Client: Which surface of the target, ribosome maturation factor RimP from Spirochaetota, does this 94-residue minibinder cover?

Target sequence: MAEEKDFENSIETLLAKIGLSLLEFSVSRHRGSVAVKAVVYAPSGTGTEECAKAYRLILPQVQLVYGTQNPTIEVSSPGIDRIIKHPREWKAFLGKRVKILLAHSDDWISGTLKAWEEGRVTIEGIEGLEAIELASIQKARLDASGKGE

Starting binder: MKEIKKAKEEVFVKYSDSFYREPKLIIEDDGNNFLVYFEYKGYTTVRHIKRSDNVEDILEEIKRFSNSKEFLELIEENEDDLKKFLKELRKKRR

This is the structural model for those sequences.
Amino acid sequence: MAEEKDFENSIETLLAKIGLSLLEFSVSRHRGSVAVKAVVYAPSGTGTEECAKAYRLILPQVQLVYGTQNPTIEVSSPGIDRIIKHPREWKAFLGKRVKILLAHSDDWISGTLKAWEEGRVTIEGIEGLEAIELASIQKARLDASGKGE
Amino acid sequence: MKEIKKAKEEVFVKYSDSFYREPKLIIEDDGNNFLVYFEYKGYTTVRHIKRSDNVEDILEEIKRFSNSKEFLELIEENEDDLKKFLKELRKKRR
Repeated sequence: MAEEKDFENSIETLLAKIGLSLLEFSVSRHRGSVAVKAVVYAPSGTGTEECAKAYRLILPQVQLVYGTQNPTIEVSSPGIDRIIKHPREWKAFLGKRVKILLAHSDDWISGTLKAWEEGRVTIEGIEGLEAIELASIQKARLDASGKGE
Repeated sequence: MKEIKKAKEEVFVKYSDSFYREPKLIIEDDGNNFLVYFEYKGYTTVRHIKRSDNVEDILEEIKRFSNSKEFLELIEENEDDLKKFLKELRKKRR
């Protein structure tokens, strides 16, 4: 619904003011019960403090918009090897190492995410820059192995 | 090792030198609810659960929070200690 998209956009805007990207957001409503799940991310780190800040920011907005005092709210960060699920996540991971499995390939391509464009990403590996169409990607994830540099 | 700094609330924490190999569970009591934090392999979650006088209900709610077998194993391996901790929190907040 457009109303839920507007609410998601408002939450994303608030989170951006405290340095957090919104990777996933969902609201479930059933017979007066409201449940919210949000996945948030910061390049500098998304730990307990960041998730708590996001939680405290989201809670009053949910209470106001849905008219409930006791929503269920879960806020989480991605893991170090998160599977990239939605195209919007690529922008949030600029500068991070990723692994990409192309359609019809058995081998993963690794590199640092250098650019995001609609429908295309560019990574830099050992052999240089490679532009990859999102439509050709079977699976992608964050590459924690590069963290040990 | 990491500790949560809270002026007024008790925290249950389990640590490992090998942070990415062992789950960490943190419980913060804010008087009306418990905030439950789970950390594993860089993944962090937080959600509140309603306070209850029934420790078993609290424990079951924490288990529902988990989305990994490692988290459930941590809880089950430490269930008696966790129940003891939750009982002590309840006593302090009559």

Consultant: It covers a helix bearing Thr48, Cys51, Ala52, Tyr55 and Arg56, the strand from Thr72 to Ser76, and adjoining loops. The binder's fifth strand pairs with that target strand. All structures and outcomes here are a model's predictions, not laboratory measurements.

Client: What does V46L do? The binder's Val46, on the pairing strand, touches the target's Cys51 and Val75.

Consultant: It ranks better and becomes the template, the design that further substitutions build on. Leucine keeps the backbone hydrogen bond to Val75 and packs against Cys51, Ala52 and Tyr55, probably filling the space beside the target helix more fully.

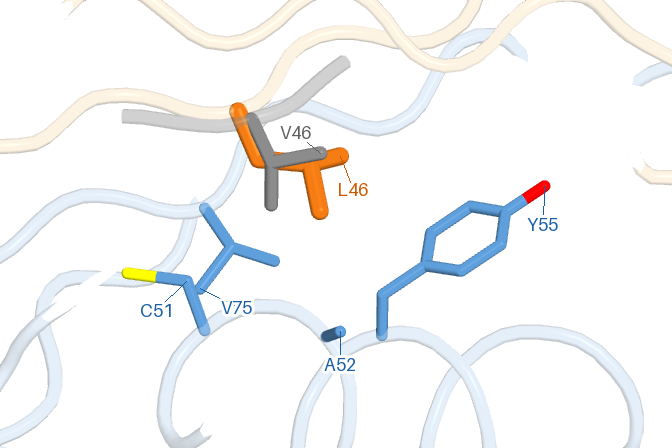
V46L beside the target's Cys51, Ala52, Tyr55 and Val75, with the old side chain gray, the new one orange and target residues blue. These views use one predicted model apiece and draw its polar contacts as dashes; the text goes by what most predictions agree on, which may be fewer bonds.

Client: And L46F with H48K? Leu46 lies against that helix, while the binder's His48 hydrogen-bonds to the target's Tyr55, Pro71 and Ile73.

Consultant: The calculation strongly disfavors the pair and finds no reliable placement for the binder. Phenylalanine may be too bulky, or lysine may disrupt the hydrogen bonds; their effects cannot be separated.

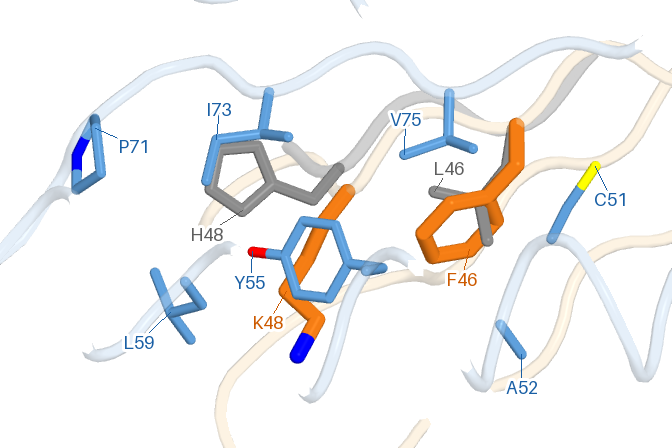
L46F and H48K near the target's Cys51, Tyr55, Pro71 and Ile73.

Client: What about Y43Q, where the binder's tyrosine rests on the target's Ser76?

Consultant: It comes out ahead in the prediction and is carried forward. Glutamine hydrogen-bonds to the backbone of the target's Ser77, so a flexible amide seems to suit this loop better than an aromatic ring.

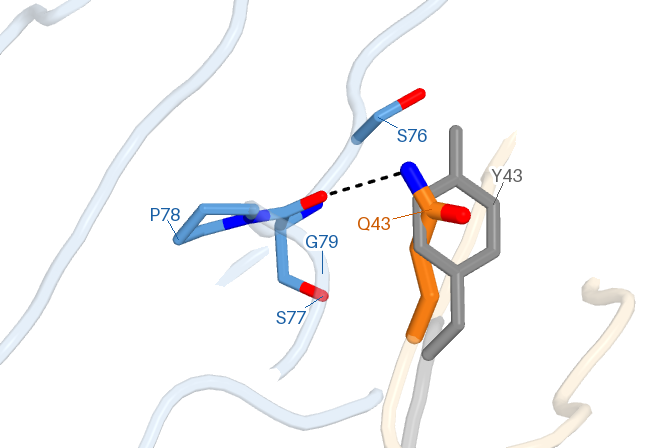
Y43Q beside the target's Ser76 through Gly79.

Client: In the pairing strand, Arg47 only grazes the target's Thr72 and Ile73. How does R47N fare?

Consultant: The ranking hardly moves, and the template stays. Asparagine lies against the target's Glu74, with no evident benefit.

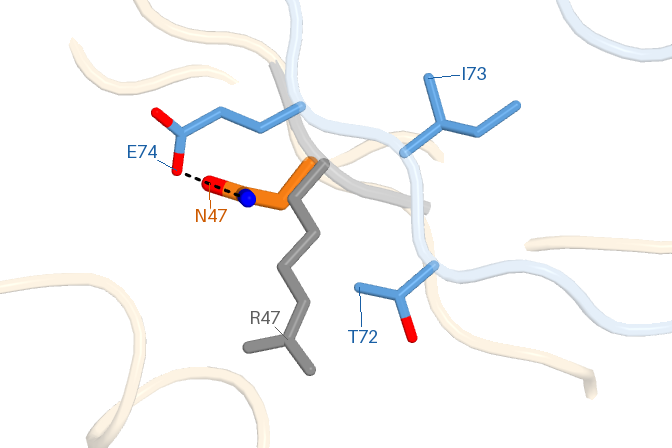
R47N opposite the target's Thr72, Ile73 and Glu74.

Client: Suppose Q43M and L46K come together, replacing the binder's contacts with Ser77 and the target helix?

Consultant: That variant ranks worse and is dropped. The binder docks differently, with Met43 on the target's Ala52 and Tyr55, and Lys46 forming a salt bridge to Glu74. The shift may spare lysine a nonpolar environment, though methionine could also drive it.

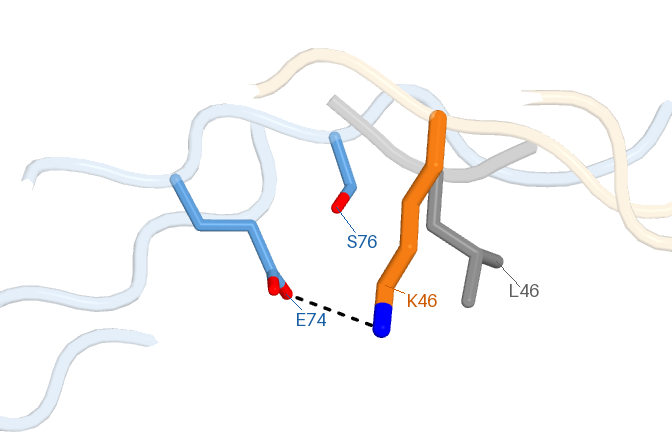
L46K with the target's Glu74 and Ser76, the old binder superimposed on the new pose.

Client: Glu28, on the binder's third strand, forms a salt bridge with the target's Arg56. What happens with E28I?

Consultant: The calculation is about neutral, so Glu28 stays. Isoleucine makes no lasting target contact, which suggests the bridge is dispensable.

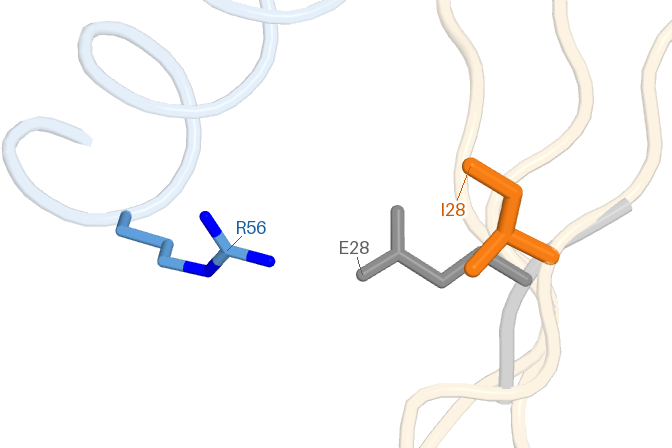
E28I near the target's Arg56.

Client: How about I26G with Q43N? The binder's Ile26 brushes the target's Thr48, and Gln43 bonds to Ser77.

Consultant: The pair comes out behind and is set aside. Asparagine keeps the bond to Ser77, while glycine has no stable target contact. Glycine may weaken the binder's third strand, or the shorter amide may fit less well.

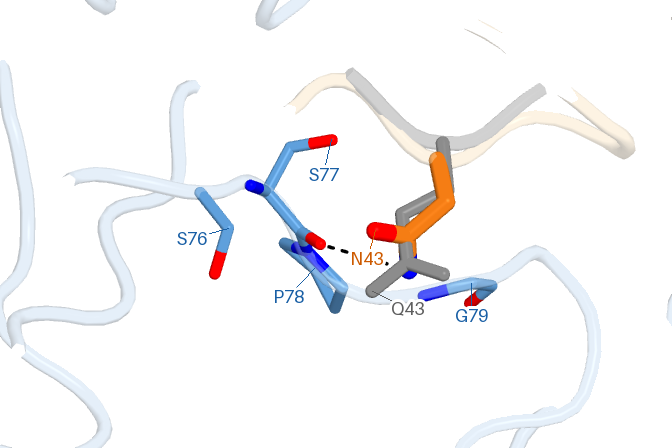
Q43N beside the target's Ser76 through Gly79.

Client: What of H48N with F71M? His48 contacts the target's Tyr55 and Pro71; Phe71, in the binder's second helix, has no regular target partner.

Consultant: This variant is favored by the calculation and becomes the template. Asn48 packs against the target's Tyr55, Thr72 and Ile73 and hydrogen-bonds to the backbones of Pro71 and Ile73, plausibly securing this end of the strand pairing. The binder's Met71 makes no steady target contact, but could still share the credit.

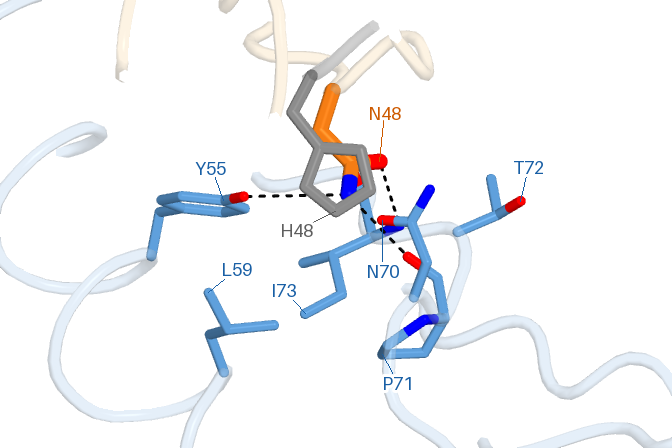
H48N among the target's Tyr55, Pro71, Thr72 and Ile73.

Client: The binder's Asp30, on the third strand, also pairs with the target's Arg56. Does D30E matter?

Consultant: It ranks about level and is not kept. Glutamate forms the same salt bridge, so either length seems to reach.

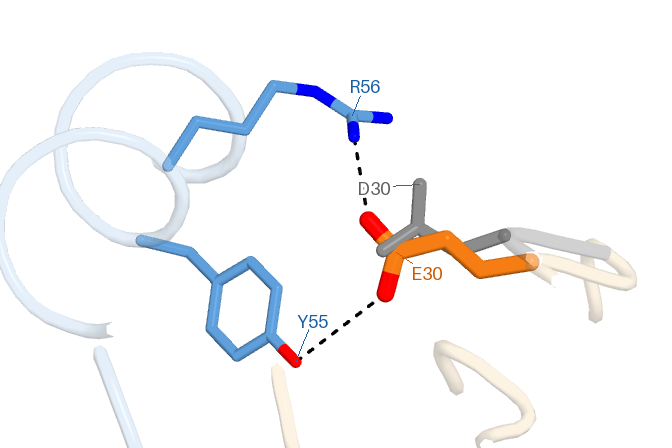
D30E near the target's Tyr55 and Arg56.

Client: And K50T, farther along the pairing strand, where lysine skims the target's Asn70?

Consultant: The prediction is essentially unchanged, and lysine remains. Threonine's contact with Asn70 is just as faint.

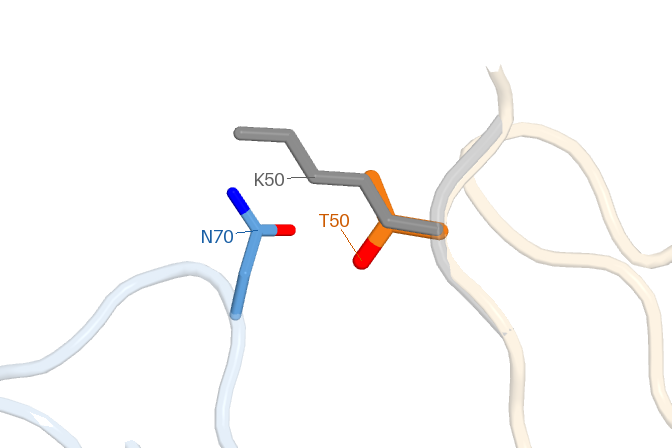
K50T next to the target's Asn70.

Client: What does L46E do to the binder residue that sits against the target's Cys51, Ala52 and Tyr55?

Consultant: It ranks far worse and is discarded, with no dependable docking arrangement. Burying a carboxylate against this largely nonpolar patch would probably cost it its water without supplying a countercharge.

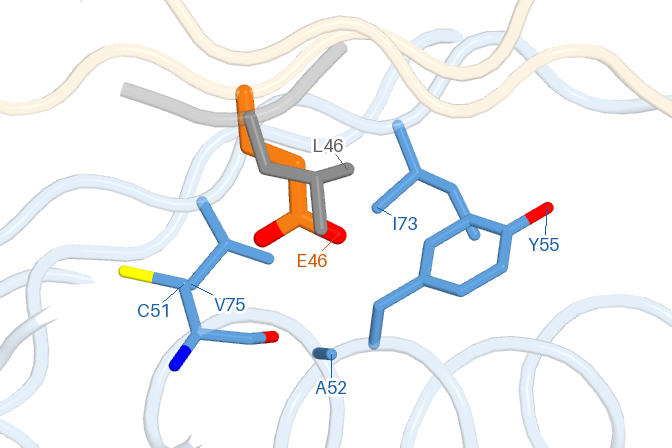
L46E, overlaid on the earlier design's pose, near the target's Cys51, Ala52, Tyr55 and Val75.

Client: How do D17E and E39I fare together? Asp17, in a binder loop, has no persistent target contact, and Glu39, on the fourth strand, just reaches the target's Thr48.

Consultant: They are predicted to stabilize the complex, and both enter the template. Glu17 still lacks a partner and Ile39 only grazes Thr48, so the contacts don't explain the gain. Isoleucine's preference for strands might help, but neither substitution appears alone.

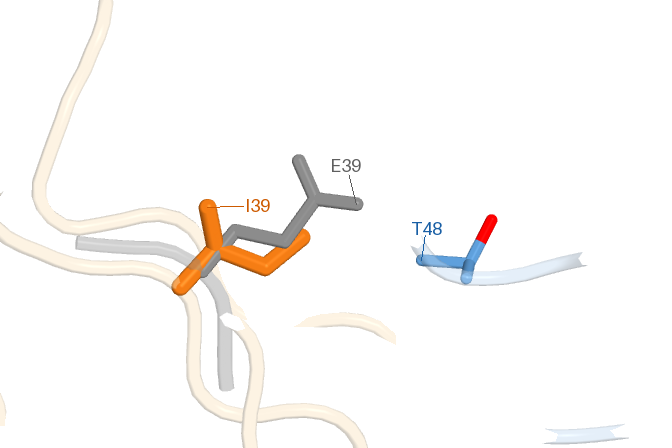
E39I near the target's Thr48.

Client: In this template, Arg47 lies on the target's Thr72 and forms a salt bridge with Glu74. What about R47I?

Consultant: It comes out about even, leaving arginine in place. Isoleucine touches both residues without the bridge, implying that the charge adds little.

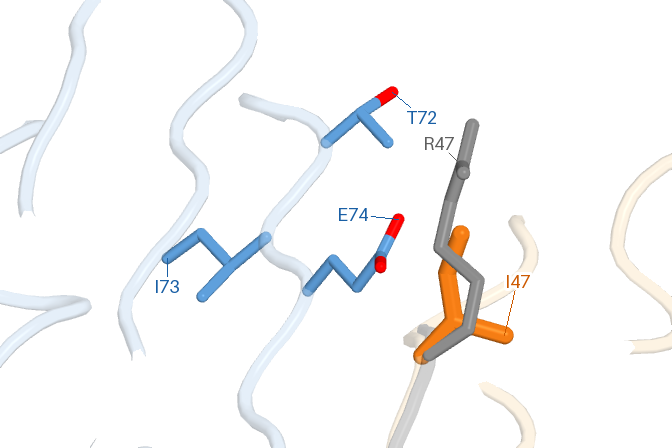
R47I facing the target's Thr72, Ile73 and Glu74.

Client: And R47Y, putting a ring where arginine meets Thr72 and Glu74?

Consultant: The ranking holds steady, as does the template. Tyrosine packs only against Glu74. This position appears to tolerate very different side chains.

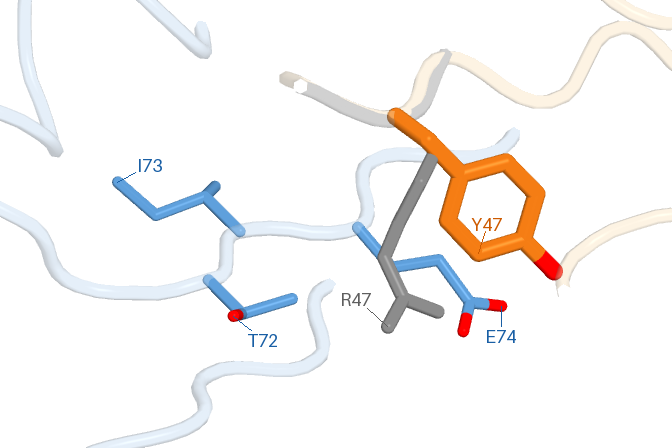
R47Y alongside the target's Thr72, Ile73 and Glu74.

Client: What about T44N with K50H? The binder's Thr44 touches the target's Gly47, Thr48 and Cys51 and bonds to Ser77, while Lys50 now rests on Asn70.

Consultant: They are neither favored nor disfavored, and are not adopted. Asn44 keeps Gly47 and Ser77 but trades packing on Thr48 and Cys51 for a hydrogen bond to the backbone of the target's Thr46. His50 adds one to Asn70. Gains and losses may cancel.

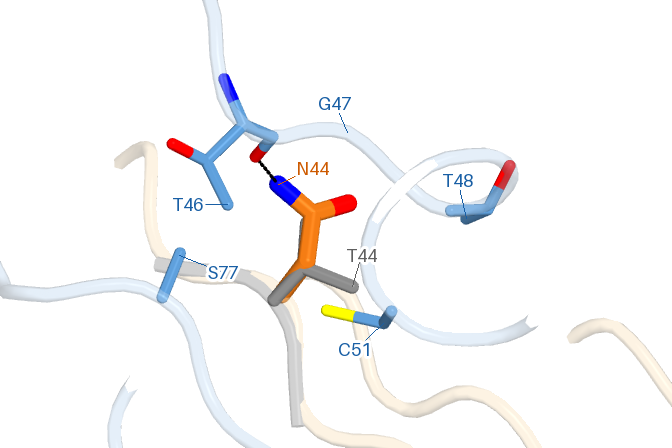
T44N among the target's Thr46, Gly47, Thr48, Cys51 and Ser77.

Client: Tyr37, on the binder's fourth strand, leans on the target's Thr48. How does Y37F compare?

Consultant: It ranks much the same, so tyrosine stays. Phenylalanine touches Thr48 and Ala52, while the binder's Asp30 loses its bridge to Arg56. The hydroxyl seems unnecessary.

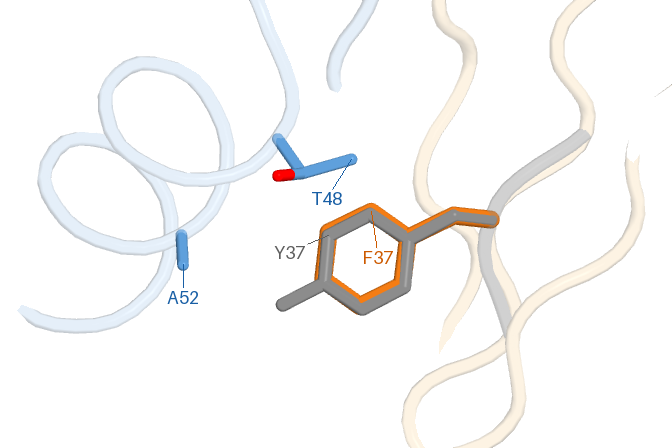
Y37F against the target's Thr48 and Ala52.

Client: And E28N, at the glutamate paired with the target's Arg56?

Consultant: The calculation shows no real difference, and glutamate is retained. Like isoleucine, asparagine makes no sustained target contact, again suggesting that this bridge is optional.

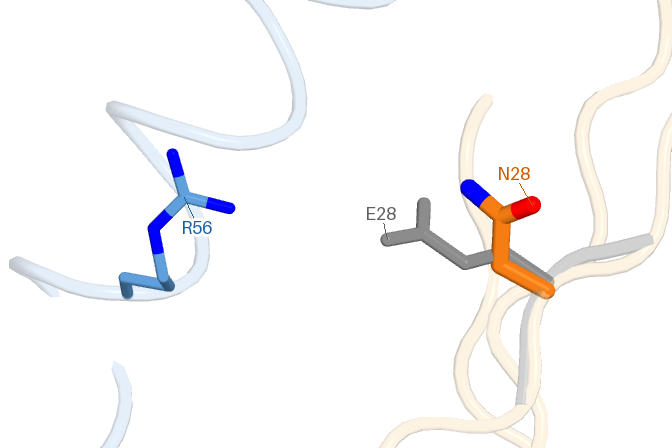
E28N near the target's Arg56.

Client: Which design is best overall?

Consultant: The one carrying D17E, E39I, Y43Q, V46L, H48N and F71M. It ranks far better than the start, with a confidently predicted interface.

Final binder: MKEIKKAKEEVFVKYSESFYREPKLIIEDDGNNFLVYFIYKGQTTLRNIKRSDNVEDILEEIKRFSNSKEMLELIEENEDDLKKFLKELRKKRR

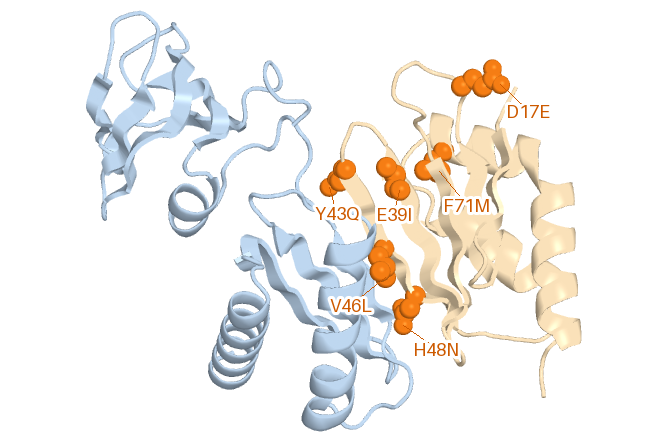
The final complex, with the target pale blue, the binder pale orange and side chains that differ from the start as orange spheres.

Client: So what does this target want from a binder?

Consultant: The predictions favor a strand whose positions 44, 46 and 48 pair with the backbones of the target's Ser77, Val75 and Ile73. At binder position 46, they favor leucine against the target's Cys51, Ala52 and Tyr55. Glutamine suits position 43, reaching the Ser77 backbone, and asparagine appears to suit 48, although it arrives with another substitution. Binder positions 47 and 50 are permissive, as is 28, and either acidic residue serves at 30.

The clearest thing to avoid is glutamate at 46. Phenylalanine or lysine there, lysine at 48, methionine or asparagine at 43 and glycine at 26 are suspect, but appear only in disfavored pairs. Overall, nonpolar fit against the target helix and hydrogen bonds to the target backbone seem to matter more to the predictions than salt bridges at the rim.